The surface that the binder covered on this bacterial protein-tyrosine-phosphatase consisted of a short helix, rich in alanine and leucine, and the loops around it, which brought charged side chains to its edges. The binder was a helical minibinder of 80 residues. Every structure and change in binding described here came from a computational model, and none was observed experimentally.

The target sequence: MEAHVTARGTILFVCSGNTCRSPLAAALAAARWEGRPPCASAGLDAVPGCPATAESCDQARDRGLDLSRHRSRPLDAALLLGADWVLLMTPDQLARFRARFPGHAGRVGLLGLPGVDLASSVDTAAGVDAGAAETVDDPYRAGTTTAYARMADQVERLVAAWTAELRGRNAP

The starting binder: SREAELEAKRRALERALARKLDAARRGVESRSRLRAWLRFAMRFFREEGLAERSPELYEQLRELARILGMEDEFRRELER

Modelled complex:
Amino acid sequence: MEAHVTARGTILFVCSGNTCRSPLAAALAAARWEGRPPCASAGLDAVPGCPATAESCDQARDRGLDLSRHRSRPLDAALLLGADWVLLMTPDQLARFRARFPGHAGRVGLLGLPGVDLASSVDTAAGVDAGAAETVDDPYRAGTTTAYARMADQVERLVAAWTAELRGRNAP
Amino acid sequence: SREAELEAKRRALERALARKLDAARRGVESRSRLRAWLRFAMRFFREEGLAERSPELYEQLRELARILGMEDEFRRELER
């Protein structure tokens, strides 16, 4: 049996609306990690109860996943109580997260910067910052099947990279 | 409803606190991270008004504070 992804709580994927990027990221991670750790998603600007976009549902379906039951959820302190990692899609979202939840005690990163805890004084002292991240752009602006497919491929690759980082324990 | 929202918050804290108490007792999570989490949780507990209906959560927060050497902080946050 392969080593499990190690976490002390939920891996929480966060974007703006919680209808395009973060629901797909959470579904891809949950499938890859077989639900351990738990994965969830939320949005900094989410209107509660909205479905994932048809395009994100299509991308999930193409990968054997079902987002049809997803309903958008605003990020709040109750979600953060159980989160081990908060993973945002862009540096602007990270900045907004920090401004809104300055007391957050968990690990915070960008999906595009695998394994880096941007709340850790060790990582920040080493000079790693949000600028090194691969940004996961909002496909909504273009609105095309191609833009959504590129975003989905990107997210899938980044989740795989996070898997490797989160399994990286007990180095010889 | 307001009561349903309060209960959901209580249950969220209950689940997370159970995990953190276990982690603290087993020594499997860093002390500094557990202390930071406890500060966040105590503030959440107070600001969401959970004290009236959650004596068991209050006592579990106090126990975690005792394990983590944060008794003075606990009193300042939740007993005044």

At the start, the binder's first two helices met the target around its A77, A78 and L81, while the loop between them reached the target's R8. Each design was made from the best so far, the working design, and compared with it. Mutated positions always belong to the binder, and the residues they touch to the target.

The first design combined R19M and W37D. R19 had grazed the target's R8 and G9, while W37 had packed on L81 and hydrogen-bonded to its backbone. With both mutations, predicted engagement was severely impaired, and no reliable bound arrangement emerged. The starting sequence may have depended on the tryptophan's contacts, although the two mutations were not separated.

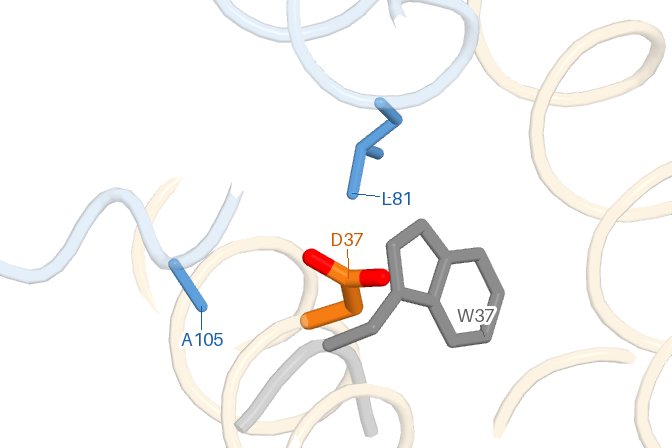
W37D beside the target's L81 and A105, with the old side chain in gray, the new one in orange and target residues in blue. Each close-up shows one of several predicted models, with close polar atoms joined by dashes; the text goes by what most predictions agree on, which may be fewer bonds.

Next came R19N, again at the edge of the site, with F44M in the second helix, where F44 had rested on the target's A77, A78 and L81. This variant showed much poorer predicted binding. N19 made no lasting contact, and M44 kept A78 and L81 but lost A77. A flexible methionine may cover these small alanines less well than a flat ring.

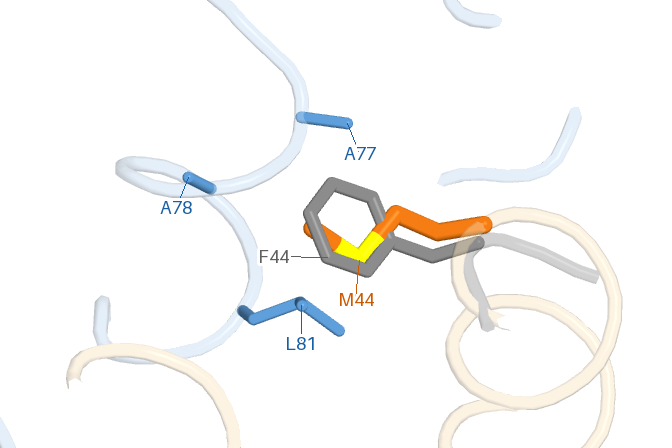
F44M with the target's A77, A78 and L81.

Another design joined E5M, A8E, R19M and E48S. Of the old residues, only R19 had reached the target, and only faintly. So edited, the binder was predicted to bind more strongly, and it became the working design. E8 formed a salt bridge with the target's R73 and M19 packed on the target's R8, while M5 and S48 had no consistent partner. Pairing an acid with that arginine plausibly helped, as may removing a positive charge near the target's R8.

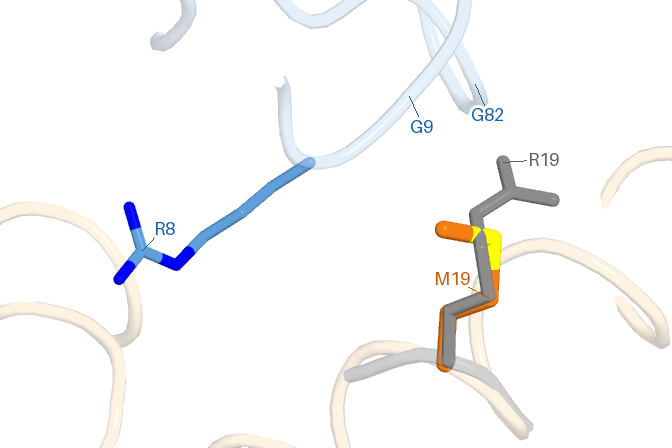
R19M with the target's R8, G9 and G82.

A12K, V28I, E29Q and R33Q followed. A12 had packed on the target's A78, V28 had made a backbone hydrogen bond to its R8, and E29 had leaned on that same arginine. R33 had lain against the like-charged R107 while pairing with D117. This form performed far worse than the working design in the prediction and could not be placed with confidence. Lysine may have been too long for the space beside A78, but several other contacts were also at stake.

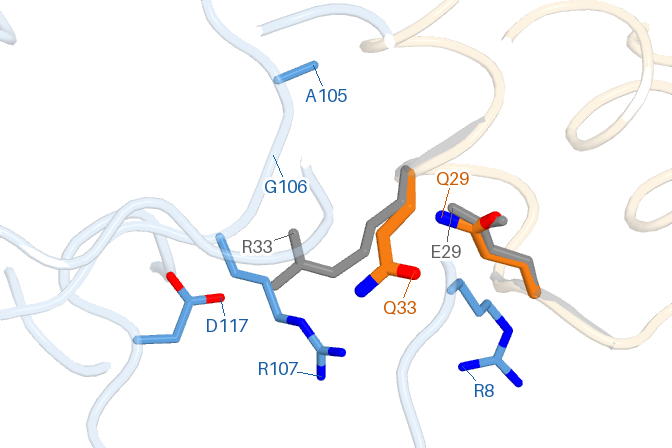
R33Q and E29Q, overlaid on the earlier pose, with the target's R8, R107 and D117.

The next design carried R33N, W37F, F40A and R66S. Besides the contacts of R33 and W37, this involved F40, which had nestled among the target's A77, L80, L81, G103 and H104; R66 had no regular partner. Predicted affinity was greatly reduced. The binder moved to a different pose, with F37 on the target's V47 and C50, A40 on C50, and N33 by T53, A54 and E55. Stripping large hydrophobic groups from the second helix probably left too little to hold the original site.

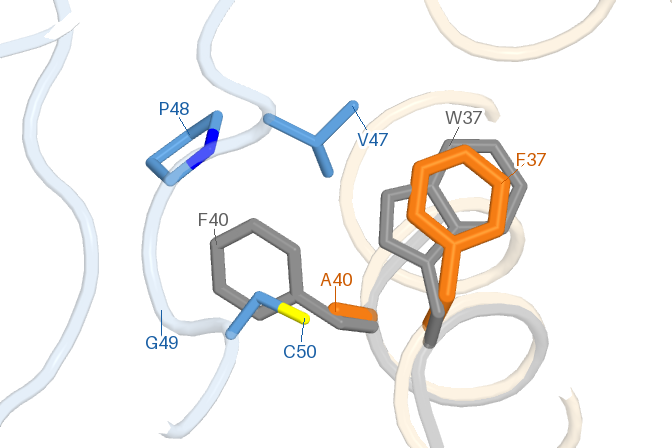
F40A and W37F, with the old binder overlaid on the variant's pose, near the target's V47, P48 and C50.

A12S, V28L, E29R and R33M revisited the positions that touched the target's A78, R8, R107 and D117. Modelled engagement was badly impaired, with no dependable pose. R29 could have been repelled by the target's R8, and methionine could not replace the salt bridge to D117, but neither effect was isolated.

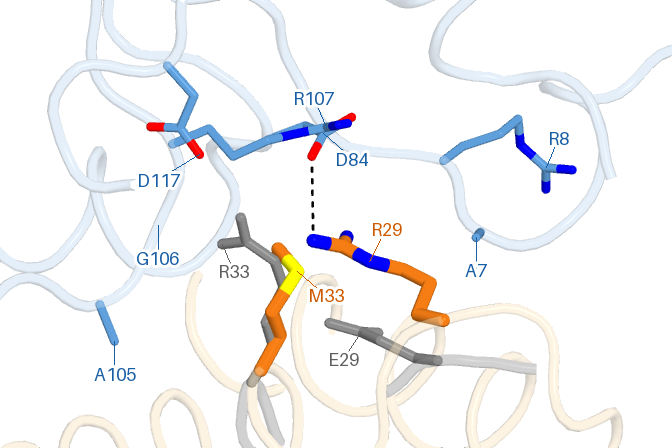
R33M and E29R with the target's R8, R107 and D117.

K9A, A12T, W37D and L57I were then made together. K9 and L57 had no steady contacts, A12 sat on the target's A78, and W37 still held L81. The variant showed better predicted binding and took over as the working design. T12 hydrogen-bonded to the target's R73 and packed on A78 and L79, a setting that suits threonine's hydroxyl and methyl groups. A9 brushed R73, D76 and A78, and D37 still touched L81 without the hydrogen bond.

Elsewhere, the binder's M5 gained the target's P48, E8 packed on R73, and R33 on A105, while L13 lost its packing on L81 and V28 and E29 let go of the target's R8. This apparent reseating may explain why W37D, part of an earlier loss, was accommodated here.

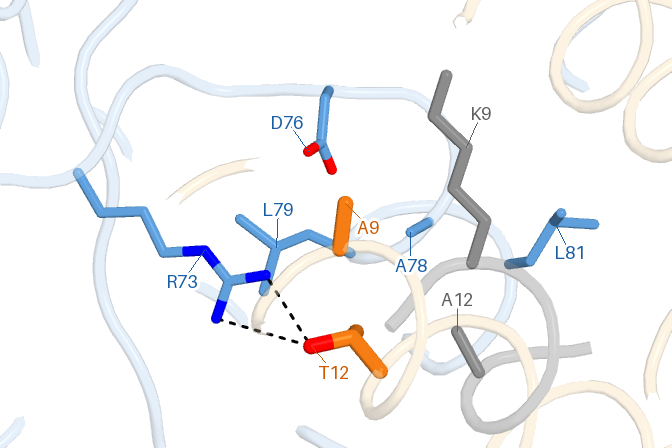
A12T and K9A with the target's R73, D76, A78 and L79.

The following design held M5Y, E8Q, D37P and F44L. M5 had lain on the target's P48 and P74, E8 had paired with R73, D37 had touched L81, and F44 had covered D76, A77 and A78. The binder was expected to bind far less strongly, and no convincing complex was found. Glutamine cannot form the salt bridge, proline tends to break a helix, and leucine lacks the ring; any of these could have contributed.

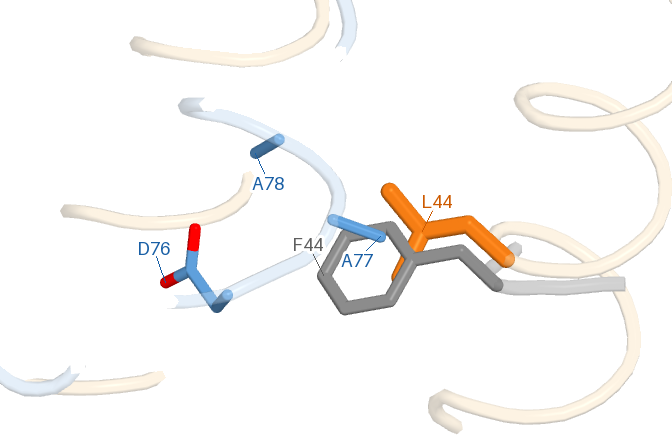
F44L with the target's D76, A77 and A78.

M5L and E8Q, at the same contacts with the target's prolines and R73, were tried with F40Q and A41L. F40 now reached the target's F101 as well as its earlier partners, and A41 sat against L81. This form ranked far below the working design in predicted binding, and its position was uncertain. A polar amide probably suited the largely hydrophobic surroundings of F40 poorly, and L41 may have crowded L81.

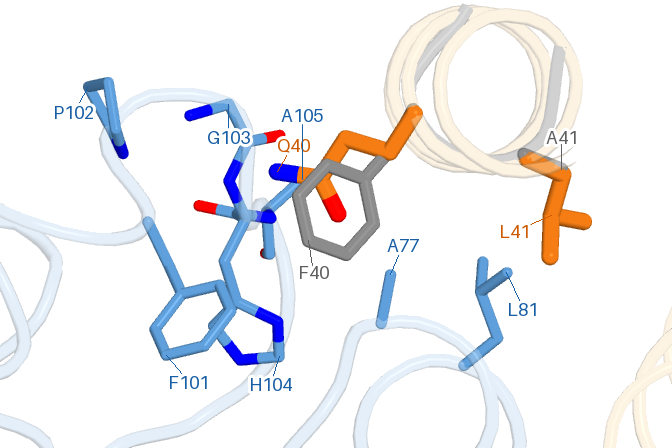
F40Q and A41L, overlaid on the earlier pose, with the target's A77, L81, F101 and H104.

S30P and R80Q changed two loop residues, neither in regular contact with the target. Predicted affinity was reduced. P30 just reached the target's R8, the binder's E29 returned to that arginine, and R33 stopped packing on A105. Proline may have reshaped the loop between the first two helices unfavorably.

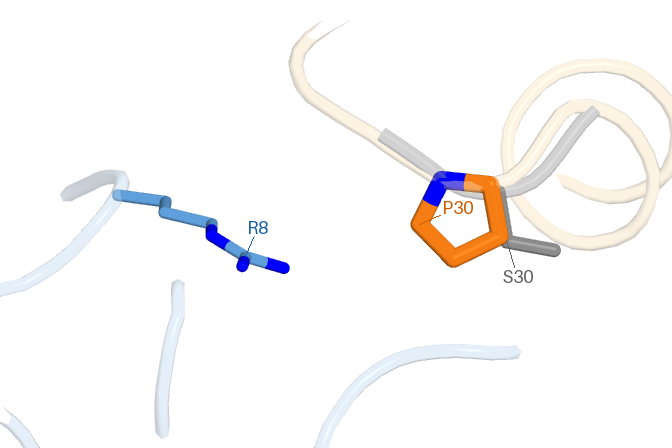
S30P with the target's R8.

S30P appeared again with M19R, R26N and F40M. M19 had lightly touched the target's R8, G9 and G82, R26 had no fixed partner, and F40 spanned the target's helix and neighboring loop. Engagement was predicted to be greatly impaired. R19 only grazed G82, and M40 kept A77, L80 and L81 but lost F101, G103 and H104. Hydrophobicity alone seemed insufficient at position 40, although the accompanying mutations may share the blame.

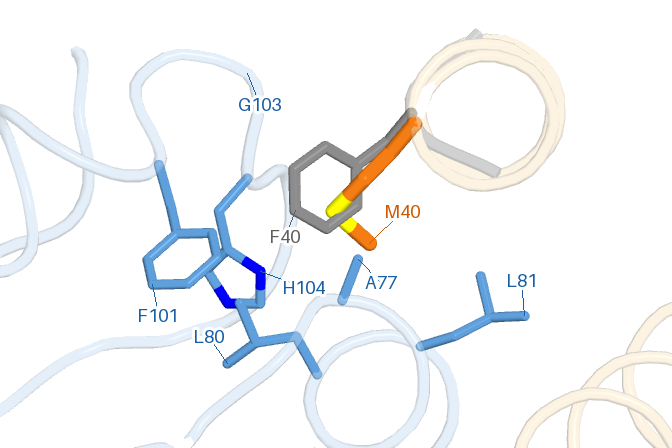
F40M with the target's A77, L80, L81, F101, G103 and H104.

A41F and F44H altered the alanine against the target's L81 and the ring over D76, A77 and A78. The variant showed far poorer computed binding and no trustworthy pose. There was probably little room for phenylalanine at 41, and histidine offered the target's alanines a smaller, more polar ring.

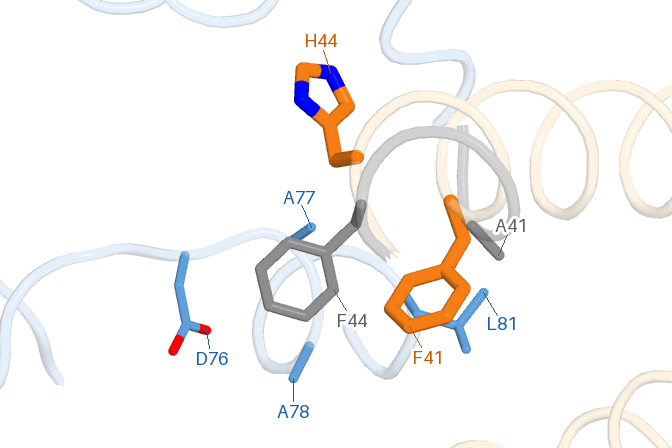
F44H and A41F with the target's D76, A77, A78 and L81.

M5L, L13V, R33A and F44Y came next. M5 had packed on the target's two prolines, L13 had skimmed A78 and L81, R33 had packed on A105 and hydrogen-bonded to its backbone, and F44 lay over D76 to A78. With these, the binder was predicted to bind much less strongly. L5 kept only P48, A33 left A105, Y44 lost D76, and the binder's D37 came off L81. New packing by V13 and L17, and a salt bridge from E29 to the target's R8, evidently did not compensate. The spread of changes left no single cause.

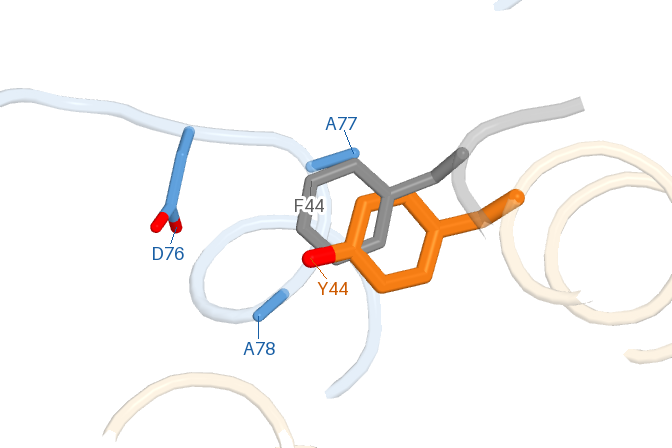
F44Y with the target's D76, A77 and A78.

E29M and R43E replaced two charged residues that had no persistent contact with the target. This form outperformed the working design in the prediction and replaced it. Neither new side chain settled on the target, but the binder's K20 gained a hydrogen bond to the backbone of L81. The effect was presumably indirect, and the contacts did not show which mutation produced it.

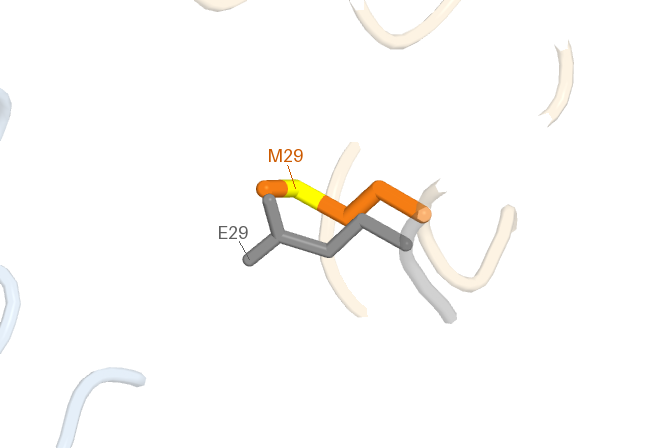
E29M, with no target residue close enough to be drawn.

M5W and D37A changed residues that had packed on the target's P48 and L81, respectively. Predicted affinity fell steeply. W5 shifted to P74 and hydrogen-bonded to D76, A37 scarcely reached L81, and the binder's F40 lost L81 too. The bulkier residue at one end and the shorter one at the other may have tilted the binder away from that leucine.

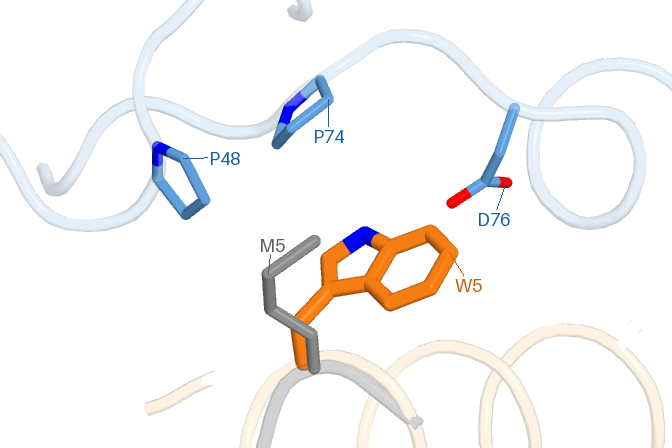
M5W with the target's P48, P74 and D76.

L13F and A41M enlarged side chains that had rested on the target's A78 and L81. Engagement was expected to be much weaker, and the model could not settle on a bound pose. As with leucine and phenylalanine at 41, overcrowding was a reasonable explanation, and F13 may have added to it.

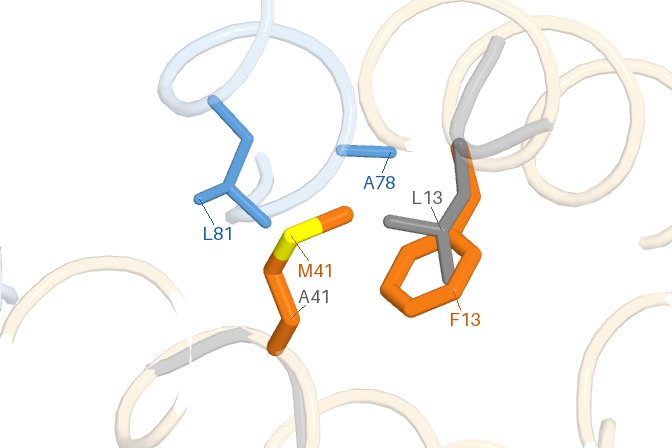
L13F and A41M, overlaid on the earlier pose, with the target's A78 and L81.

A9G and D22Y both lay in the first helix, where A9 had brushed the target's R73, D76 and A78 and D22 had no steady partner. The variant showed much poorer predicted binding. G9 of the binder kept only a faint touch on A78, while Y22 packed on the target's A7. These small contact changes hardly explained the size of the loss, though glycine may have destabilized the helix.

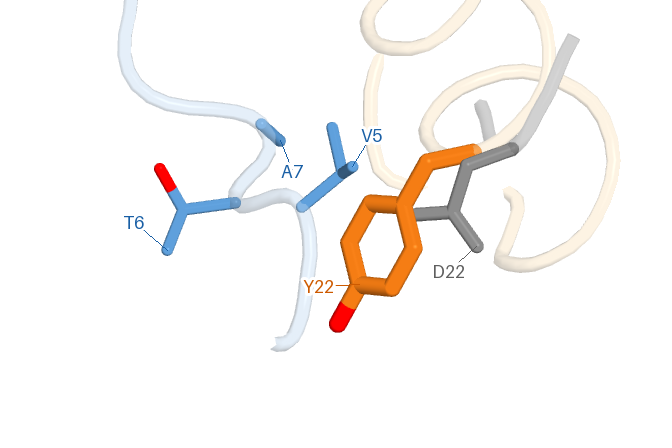
D22Y with the target's V5, T6 and A7.

A9K, T12A, M19R and D37W restored four starting residues. A9 and T12 had sat by the target's R73 and A78, M19 had skimmed its R8, G9 and G82, and D37 had touched L81. The binder was predicted to bind far less strongly. W37 regained its backbone hydrogen bond, the binder's L13 and F44 packed on L81, and R19 packed on the target's G9. However, K9 had no stable contact, A12 lacked the bond to R73, and packing by M5 on P48, E8 on R73 and L13 on A78 was lost. Extra contact with L81 apparently could not replace the first helix's hold around R73.

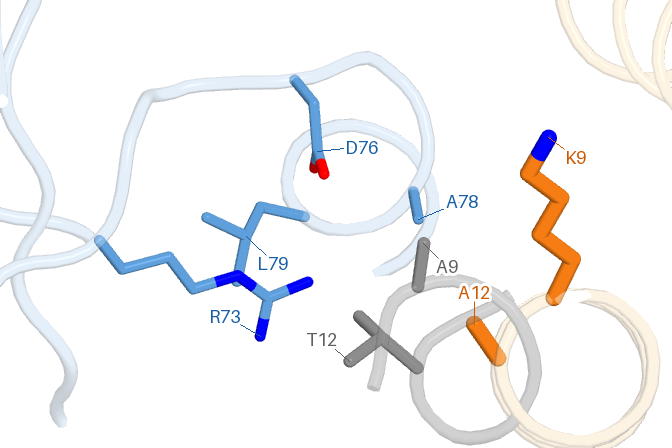
T12A and A9K with the target's R73, D76, A78 and L79.

The best design overall was therefore the one that added E29M and R43E to the retained E5M, A8E, R19M, E48S, K9A, A12T, W37D and L57I. It was predicted to bind far better than the start, with a confidently modelled interface.

Its sequence: SREAMLEEARRTLERALAMKLDAARRGVMSRSRLRADLRFAMEFFRESGLAERSPEIYEQLRELARILGMEDEFRRELER

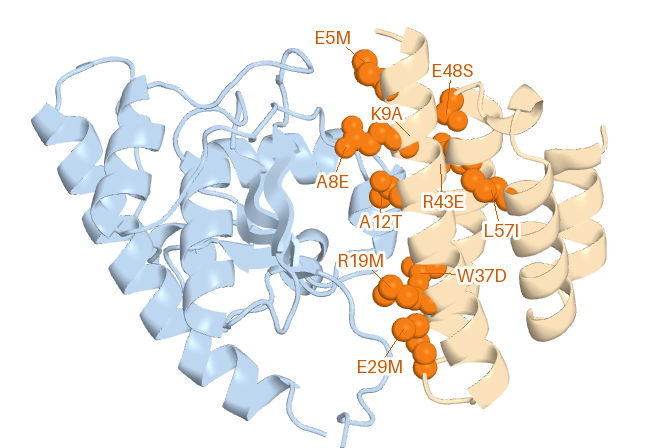
The whole final complex, with the target in pale blue, the binder in pale orange and side chains that differ from the start as orange spheres.

Since mutations always came in groups, the preferences at single positions remained inferences. The predictions favored phenylalanine at binder position 40, bridging the target's helix and its F101, G103 and H104, and another at 44, over D76 to A78. Around the target's L81 they favored small alanines at 16 and 41, with K20 bonding to its backbone and D37 alongside. At the target's R73 they favored an acid at 8 and threonine at 12, with alanine at 9. M5 on P48, L13 on A78 and R33 on A105 completed the interface.

The predictions went against every design that replaced F40, F44 or R33, enlarged A41, or neutralized E8, and against those that put proline at 30 or 37 or glycine at 9. On this surface, they favored a close fit over the short helix, held at R73, above added bulk or new contacts at the rim.